The target is an RNA-binding S4 domain-containing protein from Thermotogota.

Target sequence: MRLDKFLKINRIIKRRTLAKDAIDKGFVLKNGKKAKPSSEVNYGDEIQINFANRTIVIKVIENMEVEVIREEKSDN

Starting antibody Fv, numbered sequentially along each chain: VH: EVQLVESGGGLVQPGKSLKLSCEASGFTYTIYGMHWVRQAPGRGLESVAYISSRGSTTKYADAVKGRFTVSRDNAKNLLFLQMNILKSEDTAMYYCARAIGSLHYWGQGTMVTVSS VL: DIQMTQSPSSLPASLGDRVTINCQASQDLGGRVNWYQQKPGKAPKLLIYYMDRLGDGVPSRFSGSGSGRDSSFTISSLESEDIGSYYCQQSVKKPYTFGPGTKLEIK

The predicted pose of the binder on its target:
Amino acid sequence: MRLDKFLKINRIIKRRTLAKDAIDKGFVLKNGKKAKPSSEVNYGDEIQINFANRTIVIKVIENMEVEVIREEKSDN
Amino acid sequence: EVQLVESGGGLVQPGKSLKLSCEASGFTYTIYGMHWVRQAPGRGLESVAYISSRGSTTKYADAVKGRFTVSRDNAKNLLFLQMNILKSEDTAMYYCARAIGSLHYWGQGTMVTVSS
Amino acid sequence: DIQMTQSPSSLPASLGDRVTINCQASQDLGGRVNWYQQKPGKAPKLLIYYMDRLGDGVPSRFSGSGSGRDSSFTISSLESEDIGSYYCQQSVKKPYTFGPGTKLEIK
Repeated sequence: MRLDKFLKINRIIKRRTLAKDAIDKGFVLKNGKKAKPSSEVNYGDEIQINFANRTIVIKVIENMEVEVIREEKSDN
Repeated sequence: EVQLVESGGGLVQPGKSLKLSCEASGFTYTIYGMHWVRQAPGRGLESVAYISSRGSTTKYADAVKGRFTVSRDNAKNLLFLQMNILKSEDTAMYYCARAIGSLHYWGQGTMVTVSS
Repeated sequence: DIQMTQSPSSLPASLGDRVTINCQASQDLGGRVNWYQQKPGKAPKLLIYYMDRLGDGVPSRFSGSGSGRDSSFTISSLESEDIGSYYCQQSVKKPYTFGPGTKLEIK
């Protein structure tokens, strides 16, 4: 599954176009590395999303679901 | 302002059914796994059930398998516990909790009393 | 299910004491141990996660340690607001299971 679609279907980023933009701008890391909107998402992948005032890390679990494993607030 | 609010507790006779609800707010509910945990009066904490973020995986404590069903409605930010064939040992405060590798946020609980 | 034991079951202590509570699991937990405080009439509060990491806003007098099947929770200097029950919990297999609890009482 494409990373941009994965973020949308799990409602992490509501619109697919916004997901693509966030990935392209480097706000989304897959297994610690910058990814592409078309990057393949696999079971056990860790995806970090850097929001304006917080960062979440999710783990990809069964059926392309998510498990939030870390959440940190950011100072701005 | 993560909030979890349980409801649906009450007095019920053995062998009857009860459905608990938990309403979530202040966070993106659909990306978190959820737990039910209970505590009998004067006793310790006991896990009851787990449900994954979209509900495809459920797990139960042995004491409730076959009698309780956990479910969720992600459109309404709701978590449910259907409790069938209630026994006196099911008397407890029931909490819902949000998981991040630990149970970081808890509701205040809803009391279930199973008695003749 | 992973079984959790906890000792002591009841712990009377004086203000300023160093207090230690032990927890043992039926299998290696790989550091996936959490500790909760519960004050009477309240929901549990997470204090320690992943063996030794402090929860958000938790005072530094609380700490955790251990390895394998064994973990310990310590209050370096007991304060009056620390009255309550303390529970360890494994987070290896769902549903997560708790130790039976330790009731901490101030003399």

All structures here are predicted, and every binding outcome is computed from them rather than measured.

## Mutant 1

Q: Are heavy S56L, heavy I100E and light M51A together favourable or unfavourable for binding?

A: Neither; they are predicted to be neutral, so the start remains the working design. Heavy L56 trades serine's side-chain hydrogen bonding for packing against target N63 and E65. Heavy E100 still touches target V68 but gives up I69 and R70, and sits near the like-charged E71. Gains and losses may cancel. Light position 51 makes no steady contact either way.

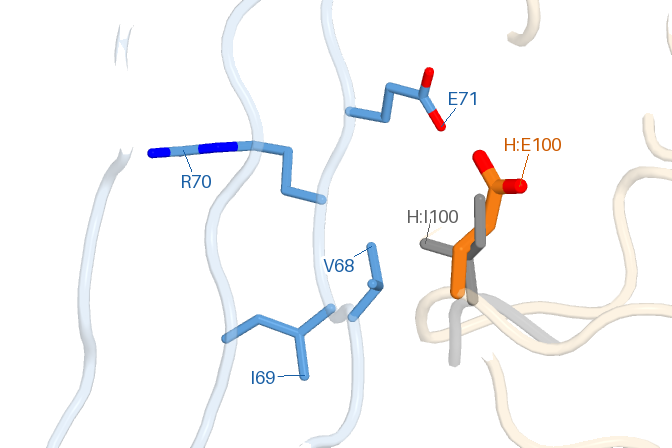
Heavy I100E, with the old side chain in gray, the new in orange, and target V68, I69, R70 and E71 in blue. Throughout, dashed lines are the polar contacts of just the one model drawn; the description keeps to bonds found in a majority of the models.

## Mutant 2

Q: Do heavy S56L, heavy I100E and light K94R favour or disfavour binding?

A: They favour predicted binding, and all three enter the working design. The light-chain salt bridge moves from target E67 to E62, while heavy G101 gains a backbone-to-backbone hydrogen bond with target V68. Mutant 1 shares both heavy substitutions, so the difference probably comes from light K94R, although keeping light M51 may also matter.

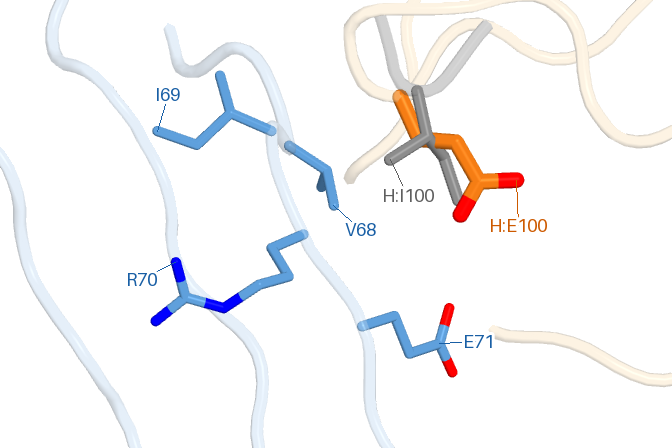
Heavy I100E beside target V68, I69, R70 and E71.

## Mutant 3

Q: True or false: heavy T30E, S52K and G101F would boost affinity.

A: False; predicted affinity falls sharply. In the working design, heavy S52 hydrogen-bonds to target E65 and heavy G101 pairs with the backbone of target V68. Larger residues may disrupt both, but the mutant has no reliable pose to confirm this.

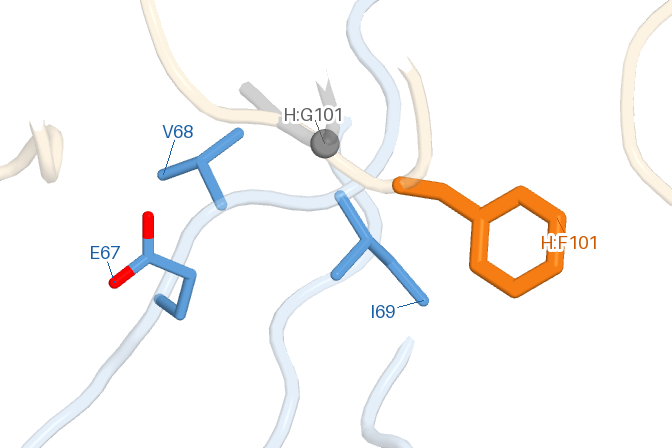
Heavy G101F beside target E67, V68 and I69.

## Mutant 4

Q: Tighter or looser binding after heavy I31R, heavy G55D and light R32L?

A: Looser, by prediction. Heavy I31 had rested against target I12 and V68, and the heavy G55 backbone had bonded to target E65. A charge on that nonpolar patch and an acid beside a glutamate could both be costly, but the new pose is uncertain.

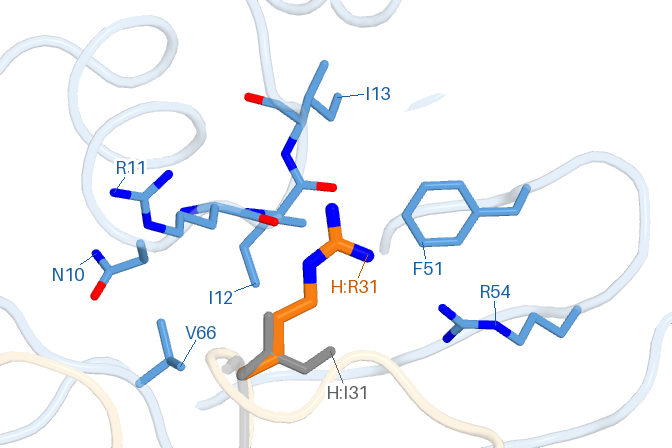
Heavy I31R laid onto the earlier design's pose, near target N10, R11, I12 and V66.

## Mutant 5

Q: What happens to binding when the binder carries heavy L56N?

A: It is predicted to deteriorate. Leucine lies against target N63 and E65, and the more polar asparagine may not reproduce that packing. Without a dependable pose, this explanation is tentative.

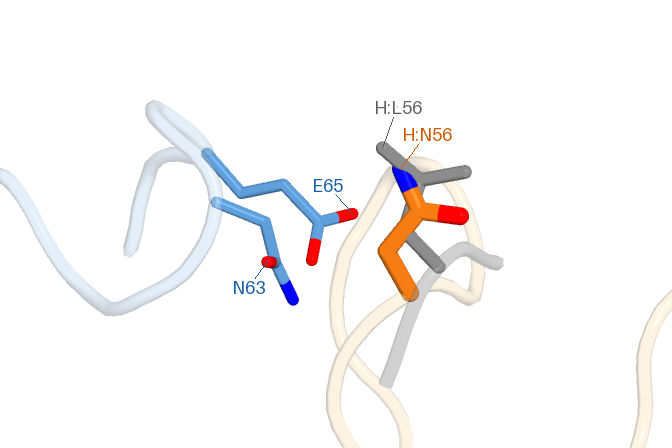
Heavy L56N beside target N63 and E65.

## Mutant 6

Q: Would adding heavy T28D improve the working design?

A: Yes, predicted binding improves, and the substitution is kept. Threonine only grazes target R54, whereas aspartate forms a salt bridge with target K14. This charge pair apparently outweighs the loss of packing between heavy E100 and target V68.

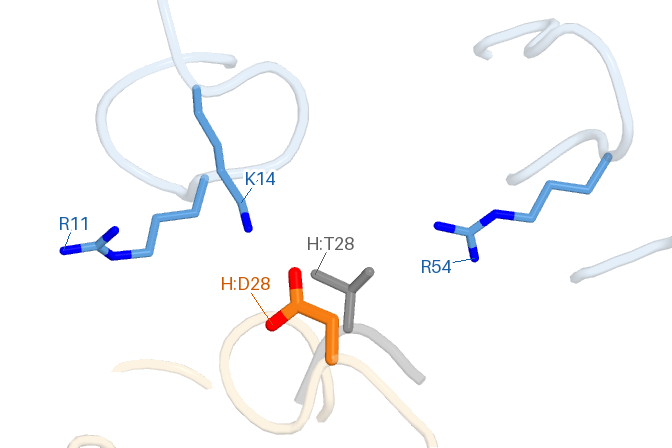
Heavy T28D beside target R11, K14 and R54.

## Mutant 7

Q: Is heavy S52T favourable or unfavourable for binding?

A: Neither; it looks neutral in the prediction and is not kept. Threonine preserves the hydrogen bond to target E65 and adds packing against I61 and E65. Light R94 loses its contact with target I61 and heavy L56 its backbone bond to target N63, perhaps offsetting the gain.

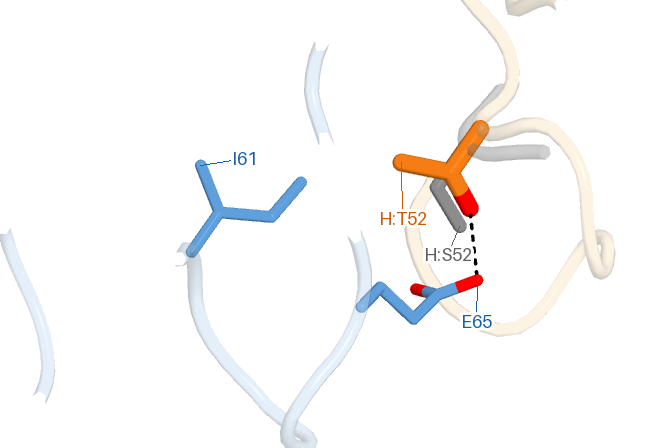
Heavy S52T beside target I61 and E65.

## Mutant 8

Q: Do heavy I31F, L56S and E100L favour or disfavour binding?

A: They strongly disfavour it, as modelled. Phenylalanine may fit poorly where heavy I31 meets target R11 and I12, and serine offers less surface than heavy L56 to target N63 and E65. Removing the acid near target E71 does not rescue the combination. No trustworthy pose emerges, so the cause stays open.

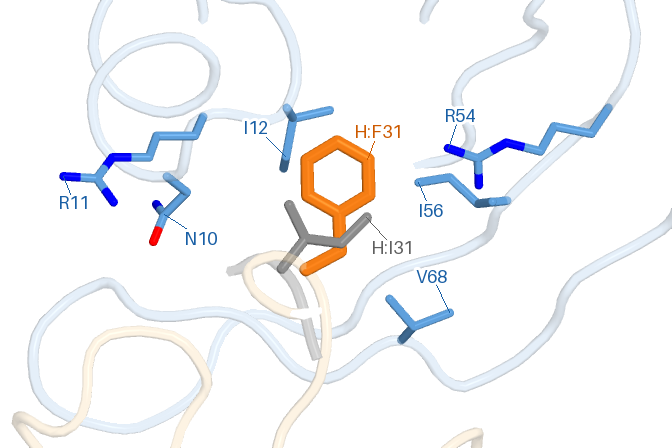
Heavy I31F near target N10, R11, I12 and V68.

## Mutant 9

Q: True or false: heavy T30S and A99L would boost affinity.

A: True; predicted affinity rises greatly, and both are carried forward. Heavy S30 hydrogen-bonds to target R11, which threonine only brushed. Heavy L99 has no steady target contact but may reshape its loop, since heavy E100 leaves target E71 to lie against E67, another acid. Neither substitution can be credited alone.

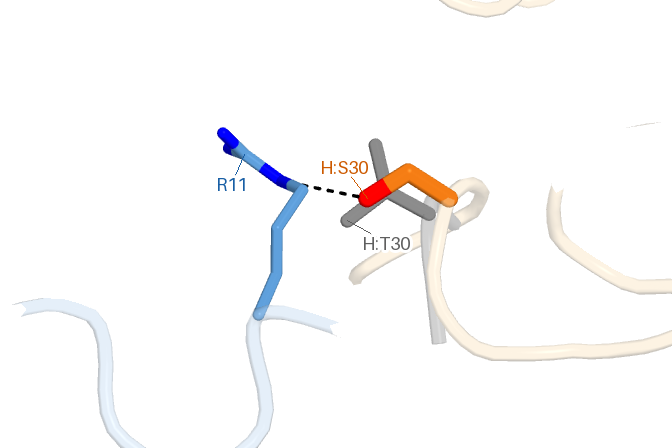
Heavy T30S beside target R11.

## Mutant 10

Q: Tighter or looser binding after heavy L56I, heavy G101H and light R94Y?

A: Much looser, by prediction. Heavy I56 loses the backbone bond to target N63. Heavy H101 reaches target E67 and I69 but gives up backbone pairing with V68. Light Y94 keeps neither arginine's salt bridge to target E62 nor its packing against I61. Any of these losses could contribute.

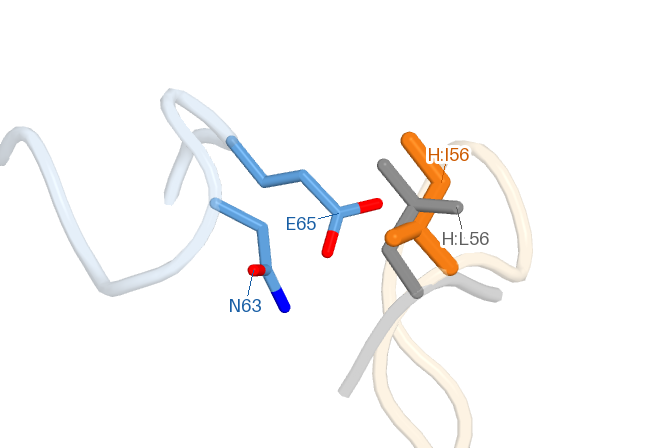
Heavy L56I beside target N63 and E65.

## Mutant 11

Q: What happens to binding with heavy L56P, heavy G101S and light Y96F?

A: It is expected to deteriorate badly. Heavy P56 loses the backbone bonds to target N63 and E65, plausibly because proline is rigid and lacks an amide hydrogen. Light F96 lacks the hydroxyl that bonded to target E67. Heavy S101 preserves the pairing with target V68 and adds a bond to E71, making it a less likely cause.

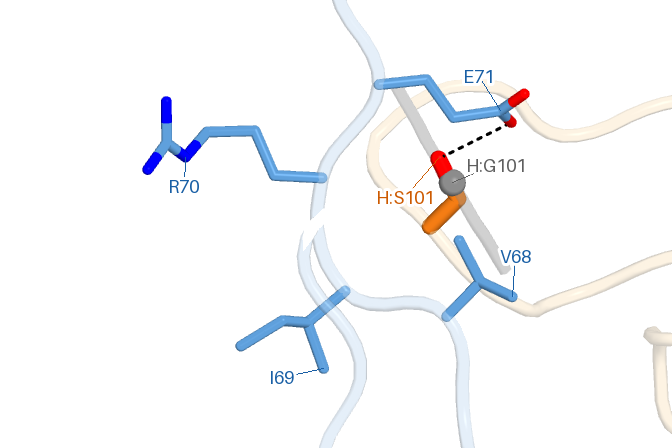
Heavy G101S beside target V68, I69, R70 and E71.

## Mutant 12

Q: Would heavy G33I with light L29I and V92L improve the working design?

A: No, predicted binding stays level, and they are not kept. Heavy I33 gains packing against target E67, but heavy L56 loses its backbone bonds to target N63 and E65, possibly an even trade. Neither light position steadily touches the target before or after.

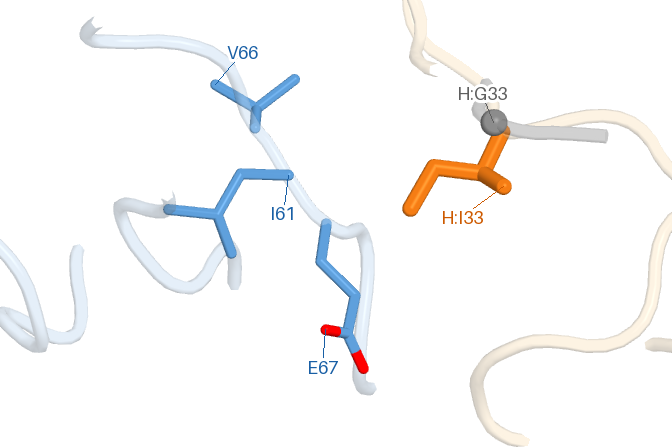
Heavy G33I beside target I61, V66 and E67.

## Mutant 13

Q: Are heavy L103R, light G30K and light K93E favourable or unfavourable for binding?

A: Favourable in the prediction, and all three join the working design. Their own contacts do not explain it: heavy R103 only skims target E71, and the light positions make no steady contact. The effect may be indirect, as heavy S102 gains packing against target R70 and a backbone bond to E71.

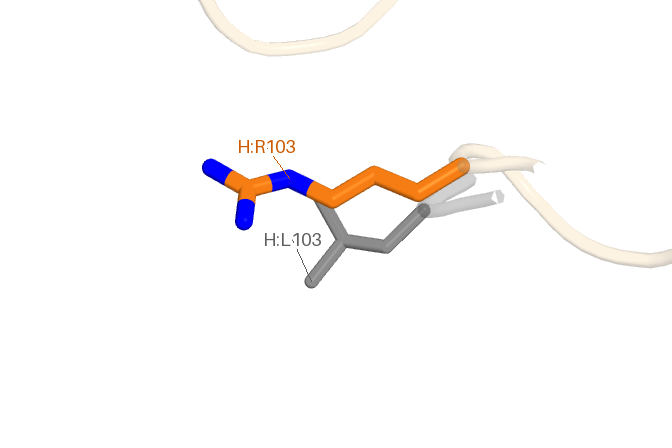
Heavy L103R, with no target residue close enough to be drawn.

## Mutant 14

Q: Do heavy L56V, K59L and E100D favour or disfavour binding?

A: They strongly disfavour predicted binding. Heavy V56 drops the backbone bond to target N63, and uncharged heavy L59 cannot keep the salt bridge to target E62. Heavy D100 loses glutamate's packing and its bond to the target V68 backbone, perhaps for lack of reach, while its charge lies near target E67.

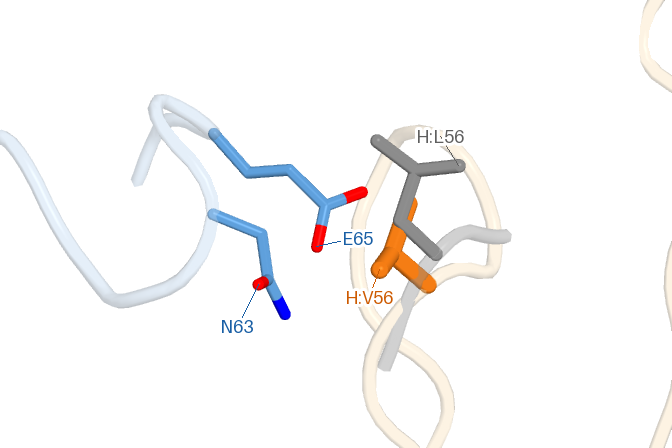
Heavy L56V beside target N63 and E65.

## Mutant 15

Q: True or false: heavy G101Y would boost affinity.

A: False; computed affinity drops steeply. Tyrosine touches target I69 and R70, but the backbone pairing with V68 disappears, as does heavy E100's packing against target E67 and V68. This single substitution suggests that a bulky ring keeps the two backbones apart.

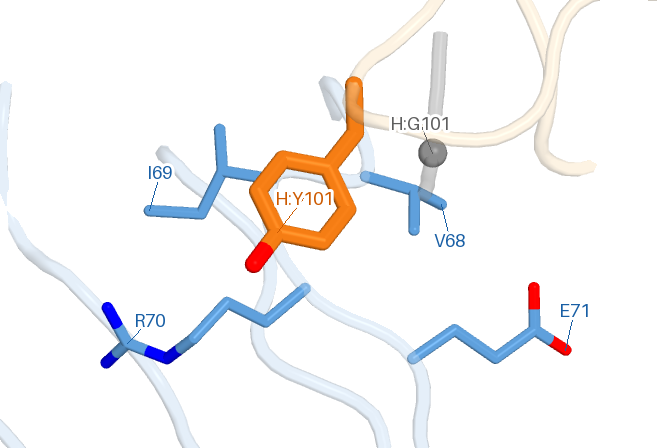
Heavy G101Y beside target V68, I69, R70 and E71.

## Mutant 16

Q: Tighter or looser binding after heavy Y50F, K59D and S102R?

A: Far looser, as modelled. Reversing the charge at heavy 59 removes its salt bridge to target E62. Heavy R102 only grazes target E71 and E72, where serine had lain against R70 and hydrogen-bonded to E71. Heavy F50 loses just a marginal contact with target I61.

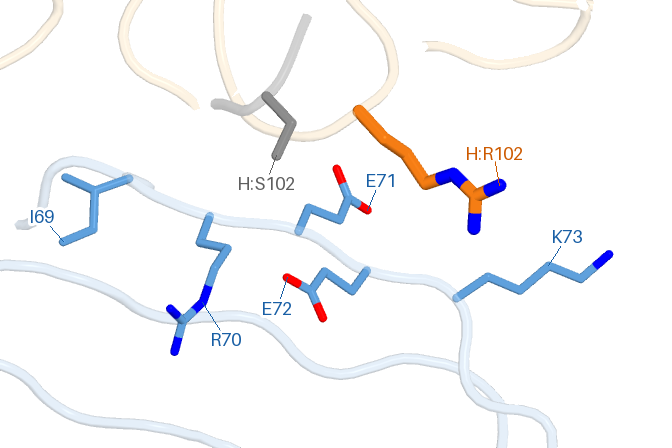
Heavy S102R beside target I69, R70, E71, E72 and K73.

## Mutant 17

Q: What happens to binding with heavy S102Q, light R53D and light R94N?

A: It is predicted to weaken greatly. Heavy Q102 still bonds to the target E71 backbone but loses serine's other bond and its contact with target R70. Light N94 forfeits the salt bridge to target E67. Light D53 removes a like charge near target R70, but forms no steady contact.

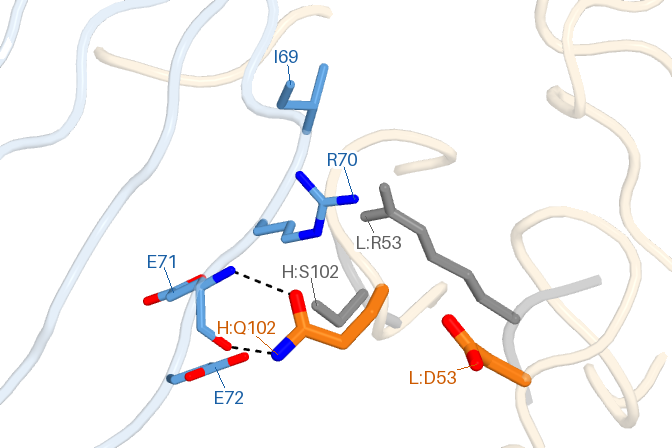
Heavy S102Q and light R53D beside target I69, R70, E71 and E72.

## Mutant 18

Q: Would heavy S52T, heavy S102A and light R32Y improve the working design?

A: No, they are a large predicted setback. Heavy A102 loses serine's contacts with target R70 and E71, and light Y32 loses the salt bridge to target E67. Heavy S52T was neutral alone in an earlier design, so the other two are the likelier causes.

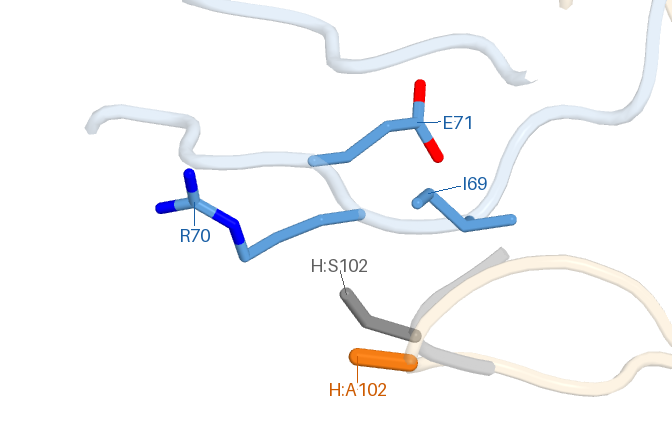
Heavy S102A beside target I69, R70 and E71.

## The final design

The best design overall is mutant 13, predicted to bind far better than the start. It carries heavy T28D, T30S, S56L, A99L, I100E and L103R, with light G30K, K93E and K94R.

Final sequence: VH: EVQLVESGGGLVQPGKSLKLSCEASGFDYSIYGMHWVRQAPGRGLESVAYISSRGLTTKYADAVKGRFTVSRDNAKNLLFLQMNILKSEDTAMYYCARLEGSRHYWGQGTMVTVSS VL: DIQMTQSPSSLPASLGDRVTINCQASQDLKGRVNWYQQKPGKAPKLLIYYMDRLGDGVPSRFSGSGSGRDSSFTISSLESEDIGSYYCQQSVERPYTFGPGTKLEIK

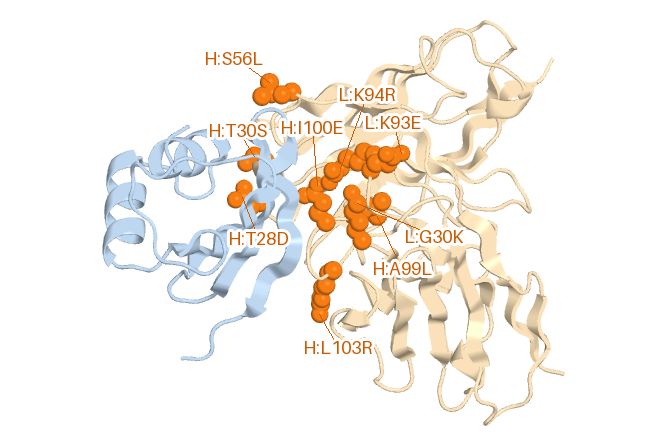
The whole final complex, with the target in pale blue, the binder in pale orange and side chains that differ from the start as orange spheres.

The predictions favour a binder that follows the target's acidic stretch from E62 to E71 with hydrogen bonds and positive charges. Heavy K59 pairs with target E62, light R32 and R94 with target E67, and heavy R98 with target E71. Around target N63 and E65, they favour serine or threonine at heavy 52 and leucine at heavy 56, supported by heavy R54 and T57. Glutamate at heavy 100, glycine at 101 and serine at 102 bond to the target backbone at V68 and E71. Nonpolar heavy I31 covers target I12 and V68, and an acid at heavy 28 suits the basic patch near target K14.

The clearest things to avoid, each predicted from a single substitution, are a bulky ring at heavy 101 and asparagine at heavy 56. Combined substitutions also argue, less directly, against proline or beta-branched residues at heavy 56, replacing heavy I31 or S102, and removing the positive charges that face target E62 and E67.